The nanobody covered a surface of the endoribonuclease YbeY, from the Bacteroidota/Chlorobiota group, where a helix lies beside several strands bearing aromatic and acidic side chains.

Target sequence: MFQFFNTTKLEFPVAETTINELINLFIQRHSCTIEFIEIVLVDEIEIRRINSEYLKRDYITDIISFHYHEESESVDSLNRTCLEGTIYCCLPRIIEQSRELNVKLHTECLRILVHGLLHIFGFDDSTEQQKKIMTMEEDAIIQQIILE

Starting nanobody: QVQLVESGGGVVQPGRSLRLSCAASGSGFRILNMGWYRQAPGKQRELVASILAVVDLLNYADSVKGRFTISRDNSKNTMYLQMNSLKPEDTAVYYCYAPLISPDGPRDTLGSKYWGQGTQVTVSS

Backbone model:
């Protein structure tokens, strides 16, 4: 299933029961399973360090998602039916981003979590068309959570 | 190129202790996570304990909390699992495991999982 770790003094606005619901809706929509997902809340200094050390990027980002596959299998033929990975979230950046976009913080946190799961599942957002597809997938999950 | 080698398994009586070791060979990789899984006959493989290497956090399955301790020695690329107060239900093959990124791989967020060959732990009364 998933585990949540908070390395900060901030409270994450999405309850663990809601994260469970989000994951269950994701599993149902994509016909996949979860081997293991870690969600880790980190501060700006730590997310920048991770970005720099692991990805050679020098900026503060809202999320970094690592997904794990079996070494014996080709990356190009990844089986999208069993998910394993770690999602690092920077709540201070997410707060700033929600203000810039004029959206509720709770909604933005939900979007960021779905975004991380979509990356672990195998989605990419390198192009504008890919970004539109990811946004549509995010909206689909978020709408079901908000309407409940 | 990367190999994970476990050692330290064996047969012990309930209430005793064992210490497993997992040594990683190779260089130039960045470890994302590292830990121990176990699989008992007829059961699915389950996570026992892990180190989130990126942020240095420890994680334990509920069934082993307070009894098992995971640790690492970065200077030797070696991970340890100290297993105290062993119970018959701890009987399994224990596998060390590490998703990692090679330095020459894509700068993406894709990690390759490496597994050891497994070491048998048997707790019998």
């Amino acid at each position: 299933m998933f585990q949540f770790f908070n390395t900060t003094k901030l409270e994450f606005p999405v309850a663990e029961t809601t994260i469970n619901e989000l994951i269950n809706l994701f599993i149902q929509r994509h016909s996949c399973t979860i081997e293991f997902i870690e969600i880790v809340l980190v501060d700006e200094i730590e997310i920048r360090r991770i970005n720099s050390e692991y990805l050679k990027r020098d900026y503060i980002t809202d999320i970094i998602s690592f997904h794990y596959h079996e070494e014996s299998e080709s990356v190009d033929s990844l089986n999208r039916t069993c998910l394993e990975g770690t999602i690092y979230c920077c709540l201070p950046r997410i707060i700033e981003q929600s203000r810039e976009l004029n959206v509720k913080l709770h909604t933005e946190c939900l979007r960021i979590l779905v975004h991380g799961l979509l990356h672990i599942f195998g989605f990419d957002d390198s192009t504008e068309q890919q970004k539109k597809i990811m946004t549509m997938e995010e909206d689909a999950i978020i709408q079901q959570i908000i309407l409940e | 190129q990367v190999q994970l080698v476990e050692s330290g398994g064996g047969v012990v009586q309930p209430g005793r202790s064992l210490r497993l070791s997992c040594a990683a060979s190779g260089s130039g990789f960045r470890i994302l996570n590292m830990g121990w899984y176990r699989q008992a006959p007829g059961k699915q493989r389950e996570l026992v304990a892990s180190i989130l290497a990126v942020v240095d956090l420890l994680n334990y399955a509920d069934s082993v909390k307070g009894r098992f301790t995971i640790s690492r020695d970065n200077s030797k690329n070696t991970m340890y699992l100290q297993m105290n107060s062993l119970k018959p239900e701890d009987t399994a093959v224990y596998y060390c495991y590490a998703p990692l990124i090679s330095p020459d791989g894509p700068r993406d967020t894709l990690g390759s999982k490496y597994w050891g060959q497994g070491t048998q732990v048997t707790v019998s009364s």

All structures and outcomes here were computed, and none was measured in an assay. Numbering is sequential along each chain, not an antibody scheme. Mutations are always in the binder, and the partners a binder residue touches are the target's.

## Trial 1: positions 32, 109, 110

The first mutations were leucine 32 to aspartate, threonine 109 to valine and leucine 110 to tryptophan. In CDR1, Leu32 had rested against Tyr54, Phe66 and Tyr68. In CDR3, Thr109 had touched Leu55, Ser65 and Phe66, and Leu110 had touched His67, His69 and Val75.

The predicted binding verdict was unfavorable. Val109 and Trp110 kept similar partners, while Asp32 hydrogen-bonded to Tyr54 but left the other two rings. A carboxylate probably suited that aromatic patch poorly.

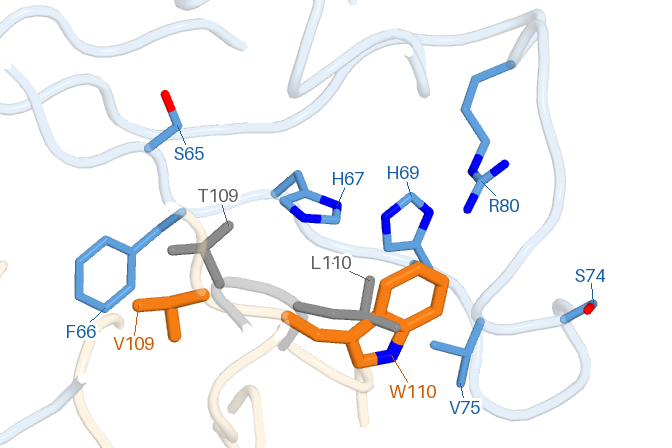
Threonine 109 to valine and leucine 110 to tryptophan near target Phe66, His67 and Val75, with old side chains gray, new ones orange and the target blue. In every panel, a dashed line is a polar contact in that particular model; only those that persist from model to model count as bonds in the text.

## Trial 2: positions 33, 109

Asparagine 33, hydrogen-bonded to Glu38, went to lysine, and threonine 109, whose backbone paired with His67, went to histidine.

Engagement with the target was predicted to be enhanced, and this became the working design. Lys33 formed a salt bridge with Glu38, while His109 kept the backbone pairing and the Leu55 contact. The charge pair is a plausible cause, though neither mutation was tested alone.

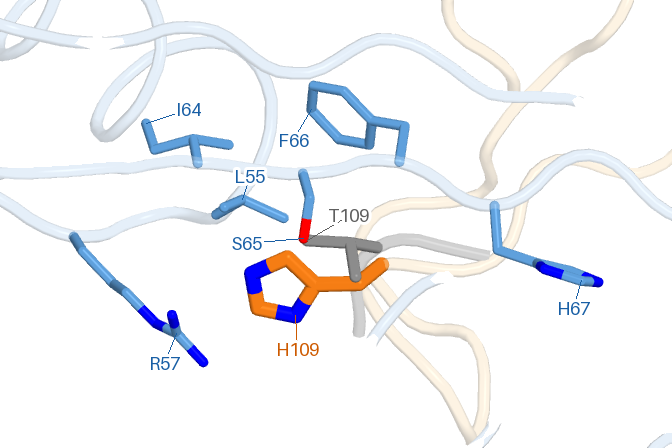
Threonine 109 to histidine beside target Leu55, Ser65 and His67.

## Trial 3: positions 32, 97, 114

Leucine 32, on the aromatic patch, went to valine, tyrosine 97 to lysine and tyrosine 114 to arginine. Tyr97 had hydrogen-bonded to Glu84, and Tyr114 had leaned on Glu71.

The modelled complex was less stable. Lys97 bridged to Glu35 and Glu84, and Arg114 to Glu71, so extra salt bridges were not enough. Val32 still reached all three rings, but neighboring Ile31 lost its backbone hydrogen bond to Tyr54, suggesting that CDR1 sat less well.

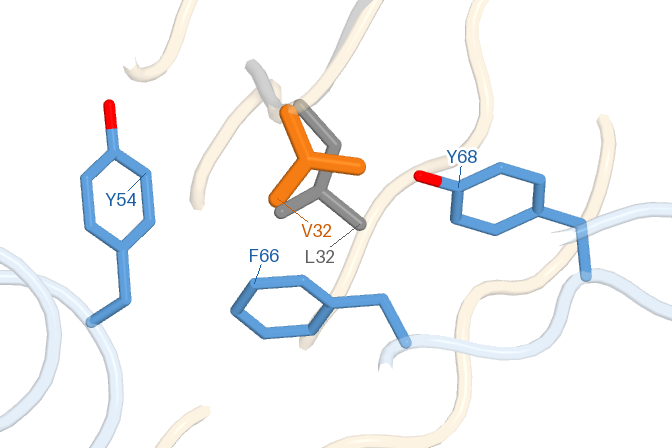
Leucine 32 to valine among target Tyr54, Phe66 and Tyr68.

## Trial 4: positions 32, 57, 108

Leucine 32 went to tyrosine, while leucine 57 and aspartate 108 both went to asparagine. Leu32 had met the three rings, Leu57 in CDR2 had covered Phe5 and Thr7, and Asp108 had touched Leu55.

Predicted affinity was far lower than the working design's. Tyr32 hydrogen-bonded to Tyr68 and Asn57 to Gln3, but Asn108 only grazed the surface, and binder Val55 left Tyr88. The larger ring may have displaced nearby packing.

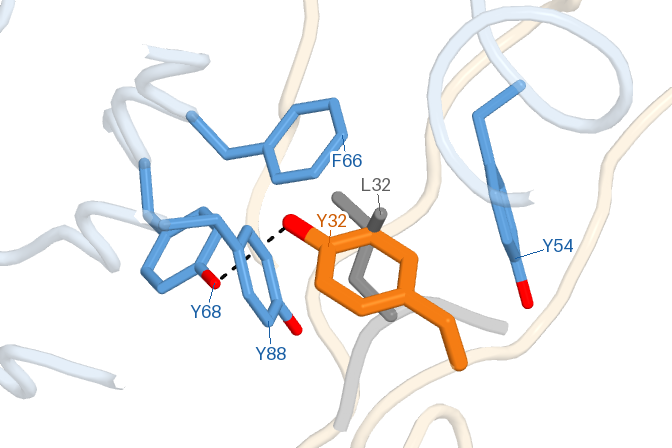
Leucine 32 to tyrosine among target Tyr54, Phe66, Tyr68 and Tyr88.

## Trial 5: positions 58, 107, 113

Leucine 58 went to methionine, arginine 107 to histidine and lysine 113 to aspartate. Leu58 had skimmed Phe5, Arg107 had touched Val75, and Lys113 had formed salt bridges with Glu70 and Glu84.

The binder's computed hold loosened. Met58 and His107 found no lasting partner, and Asp113 lost both bridges along with backbone bonds to His69 and Glu71. An acid facing two glutamates was probably repelled.

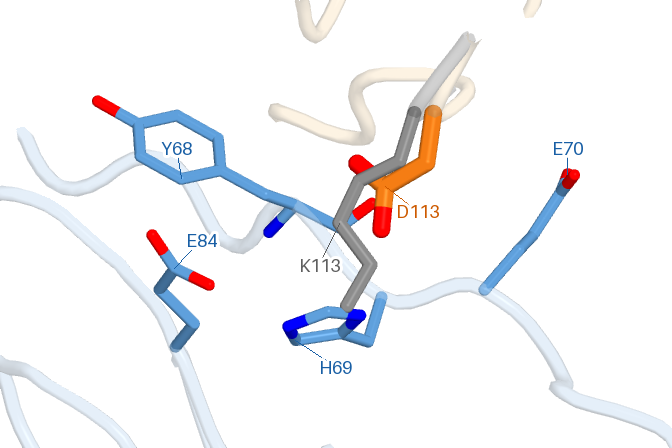
Lysine 113 to aspartate near target Glu70 and Glu84.

## Trial 6: positions 99, 110

Proline 99, against Tyr68, went to isoleucine, and leucine 110, against His67, Val75 and Leu78, went to serine.

For predicted binding the pair was neutral, and it was not kept. Ile99 still met Tyr68, and Ser110 exchanged the Val75 and Leu78 contacts for a hydrogen bond to His69. A hydrophobic side chain seemed dispensable at 110.

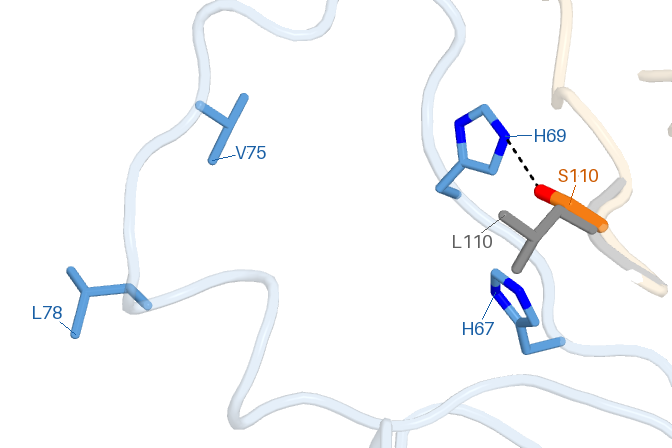
Leucine 110 to serine near target His67, His69, Val75 and Leu78.

## Trial 7: positions 54, 113

Valine 54, seated in CDR2 against Ile50, Tyr54 and Tyr88, went to leucine. Lysine 113, the partner of Glu70 and Glu84, went to tryptophan.

The computed verdict was strongly unfavorable. Leu54 added a contact with Phe66, and Trp113 retained the packing and backbone bonds but neither salt bridge. The missing charge is the likelier explanation, although crowding by Leu54 could have contributed.

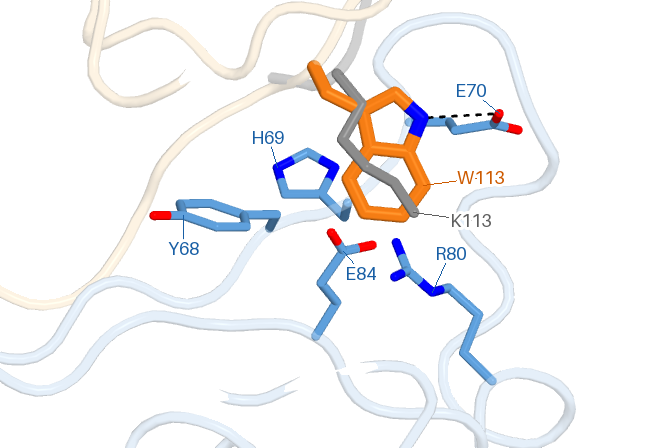
Lysine 113 to tryptophan near target Tyr68, Glu70 and Glu84.

## Trial 8: positions 59, 97, 113

Asparagine 59 went to tryptophan, tyrosine 97 to phenylalanine and lysine 113 to arginine. The first two had hydrogen-bonded to Gln3 and Glu84 respectively, and the lysine had bridged the two glutamates.

Engagement was predicted to be preserved, and the working design stayed. Trp59 lay against Gln3 and Phe36, Phe97 lost the hydrogen bond, and Arg113 kept both bridges. Either long, positive side chain apparently served at 113.

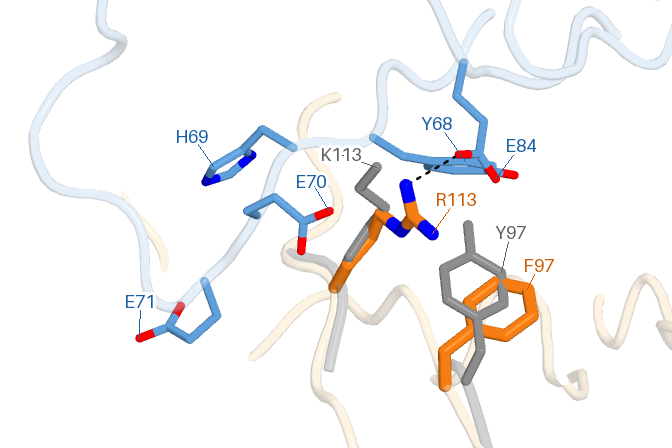
Lysine 113 to arginine and tyrosine 97 to phenylalanine near target Glu70 and Glu84.

## Trial 9: positions 111, 112, 113

Glycine 111 went to glutamate, serine 112 to arginine and lysine 113 to histidine. Gly111 had paired its backbone with His67 and His69, Ser112 had hydrogen-bonded to His69, and Lys113 had held the glutamates.

The complex was modelled as much less stable. Glu111 touched Phe66, Arg112 brushed His69, and His113 retained only a contact with His69. The stretch lost its backbone pairing and salt bridges, perhaps partly because only glycine fitted so close to the target strand.

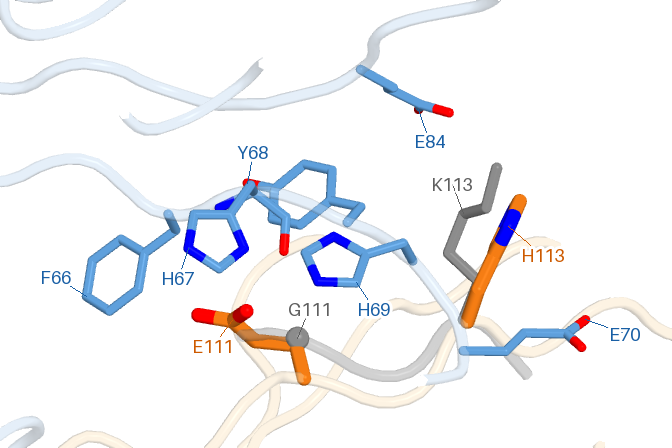
Lysine 113 to histidine and glycine 111 to glutamate along target Phe66 to Glu70.

## Trial 10: positions 107, 110, 112

Arginine 107 went to glycine, leucine 110 to serine and serine 112 to threonine. Arg107 and Leu110 had both touched Val75, and Ser112 had bonded to His69.

Predicted affinity was higher, and all three mutations entered the working design. Gly107 had no stable contact, Ser110 hydrogen-bonded to His67 and His69, and Thr112 kept its bond while packing against His69 and Glu71. Binder His109 gained bonds to Ser65 and His67. The loop probably fitted the strand more closely, though the credit cannot be divided.

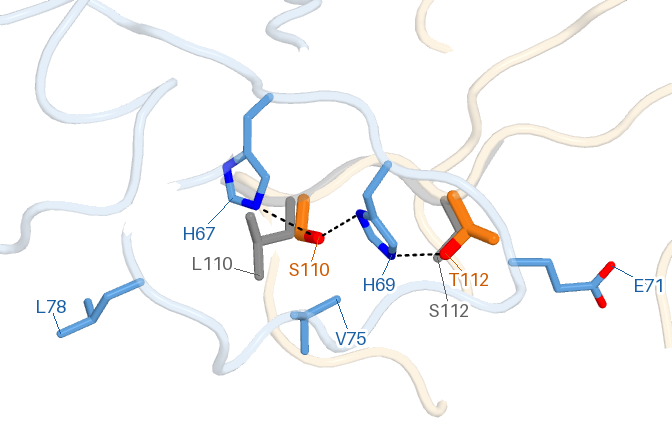
Leucine 110 to serine and serine 112 to threonine beside target His67, His69 and Glu71.

## Trial 11: positions 32, 110

Leucine 32, on the three rings, went to valine, and serine 110, bonded to both histidines, went to asparagine.

The modelled hold on the target loosened. Val32 lost Phe66, Asn110 lost the bond to His69, and Ile31 again lost its bond to Tyr54. Either the shorter valine or the longer asparagine could have been responsible.

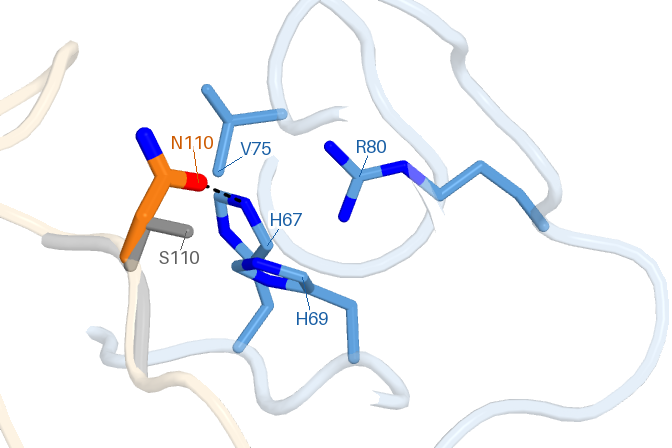
Serine 110 to asparagine beside target His67 and His69.

## Trial 12: positions 31, 32

Isoleucine 31, backbone-bonded to Tyr54, went to methionine, and leucine 32, on the aromatic patch, went to valine.

For binding, the pair was predicted to be detrimental. Val32 touched all three rings, but Met31 scarcely reached Tyr54. Every Val32 variant lost that backbone bond, hinting that branching near the main chain shifted CDR1.

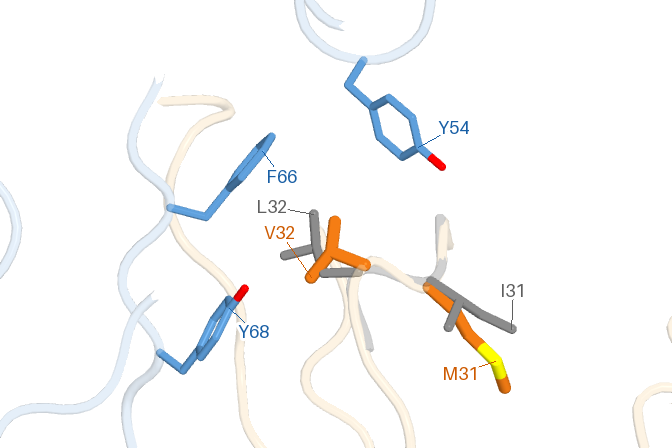
Leucine 32 to valine and isoleucine 31 to methionine near target Tyr54, Phe66 and Tyr68.

## Trial 13: positions 52, 108, 109

Leucine 52 went to threonine, aspartate 108 to isoleucine and histidine 109 to tryptophan. Leu52 had covered Glu38 and Thr86, Asp108 had made only glancing contacts, and His109 had hydrogen-bonded to the Ser65 backbone.

The predicted verdict was unfavorable. Thr52 bonded to Glu38 but left Thr86, Ile108 met Leu55, and Trp109 reached Arg57 but lost the Ser65 bond. Ser110 also lost its bond to His67, so added bulk may have disturbed the loop.

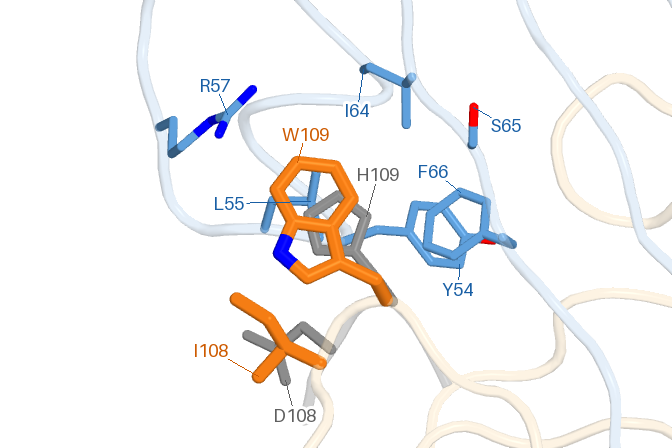
Histidine 109 to tryptophan and aspartate 108 to isoleucine near target Leu55, Arg57 and Ser65.

## Trial 14: positions 31, 54, 109

Isoleucine 31 went to valine, valine 54 to proline and histidine 109 to threonine. Their backbones had bonded to Tyr54, Arg49 and His67 respectively.

Computed engagement was impaired. Val31 and Thr109 still bonded to those partners, whereas Pro54 lost the Arg49 bond and its Tyr54 contact. Proline's rigid ring may have reshaped CDR2 against the helix.

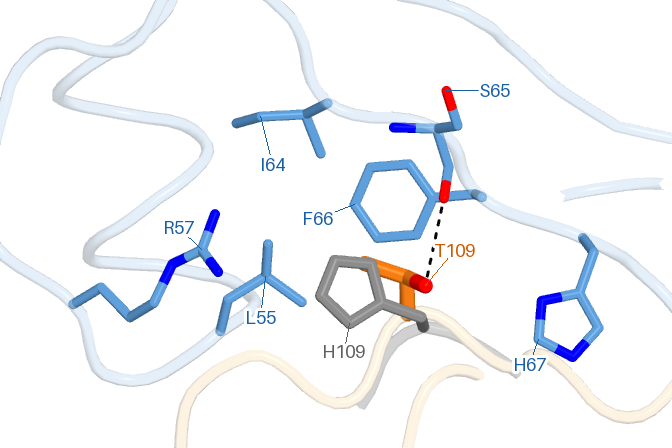
Histidine 109 to threonine near target Leu55, Ser65 and His67.

## Trial 15: positions 33, 58, 109

Lysine 33 went to glycine, leucine 58 to proline and histidine 109 to threonine. Lys33 had bridged to Glu38, Leu58 had grazed Phe5, and His109 had bonded to Ser65 and His67.

The complex was predicted to be less stable. Gly33 and Pro58 made no persistent contact, and Thr109 kept the His67 backbone pairing but lost the Ser65 bond. Removing the salt bridge plausibly contributed.

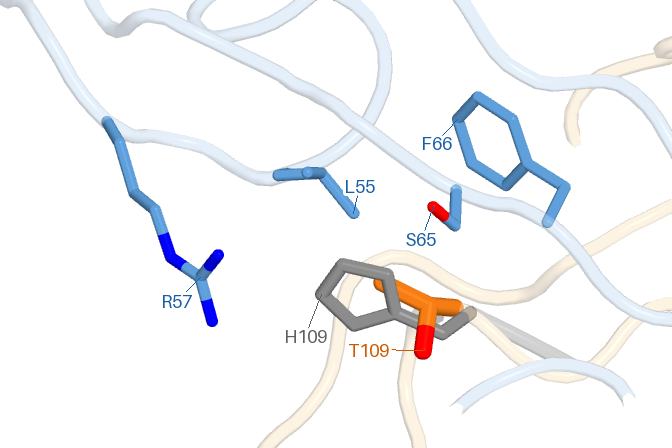
Histidine 109 to threonine near target Leu55, Ser65 and Phe66.

## The resulting design

The best design came from trial 10. It carried asparagine 33 to lysine, arginine 107 to glycine, threonine 109 to histidine, leucine 110 to serine and serine 112 to threonine. It was predicted to bind better than the start, with a confidently modelled interface.

Final sequence: QVQLVESGGGVVQPGRSLRLSCAASGSGFRILKMGWYRQAPGKQRELVASILAVVDLLNYADSVKGRFTISRDNSKNTMYLQMNSLKPEDTAVYYCYAPLISPDGPGDHSGTKYWGQGTQVTVSS

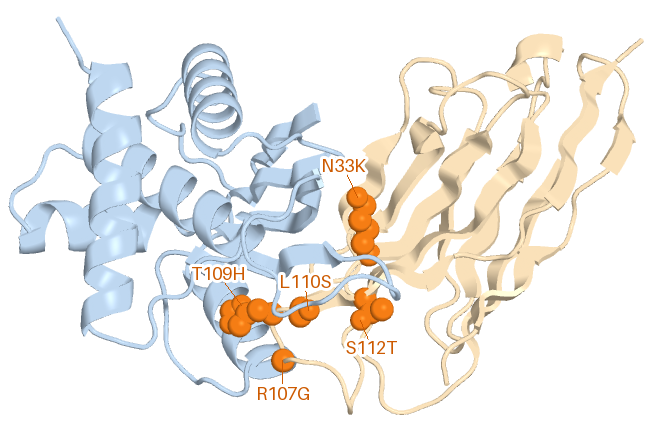
The final complex, with the target pale blue, the binder pale orange and side chains that differ from the start as orange spheres.

## What this surface wants

Because mutations always came in groups, the preferences at single positions are inferences. The predictions favored leucine at binder position 32 on the aromatic patch, valine at 54 against the helix, lysine at 33 facing Glu38, and lysine or arginine at 113 facing Glu70 and Glu84. Along the target strand from Ser65 to His69, they favored the hydrogen bonds of binder His109, Ser110, Gly111 and Thr112.

They disfavored designs that replaced Leu32, removed the positive charge at 113, put proline into CDR2, or placed tryptophan or glutamate at positions 109 to 111, where the binder's backbone paired with the target's.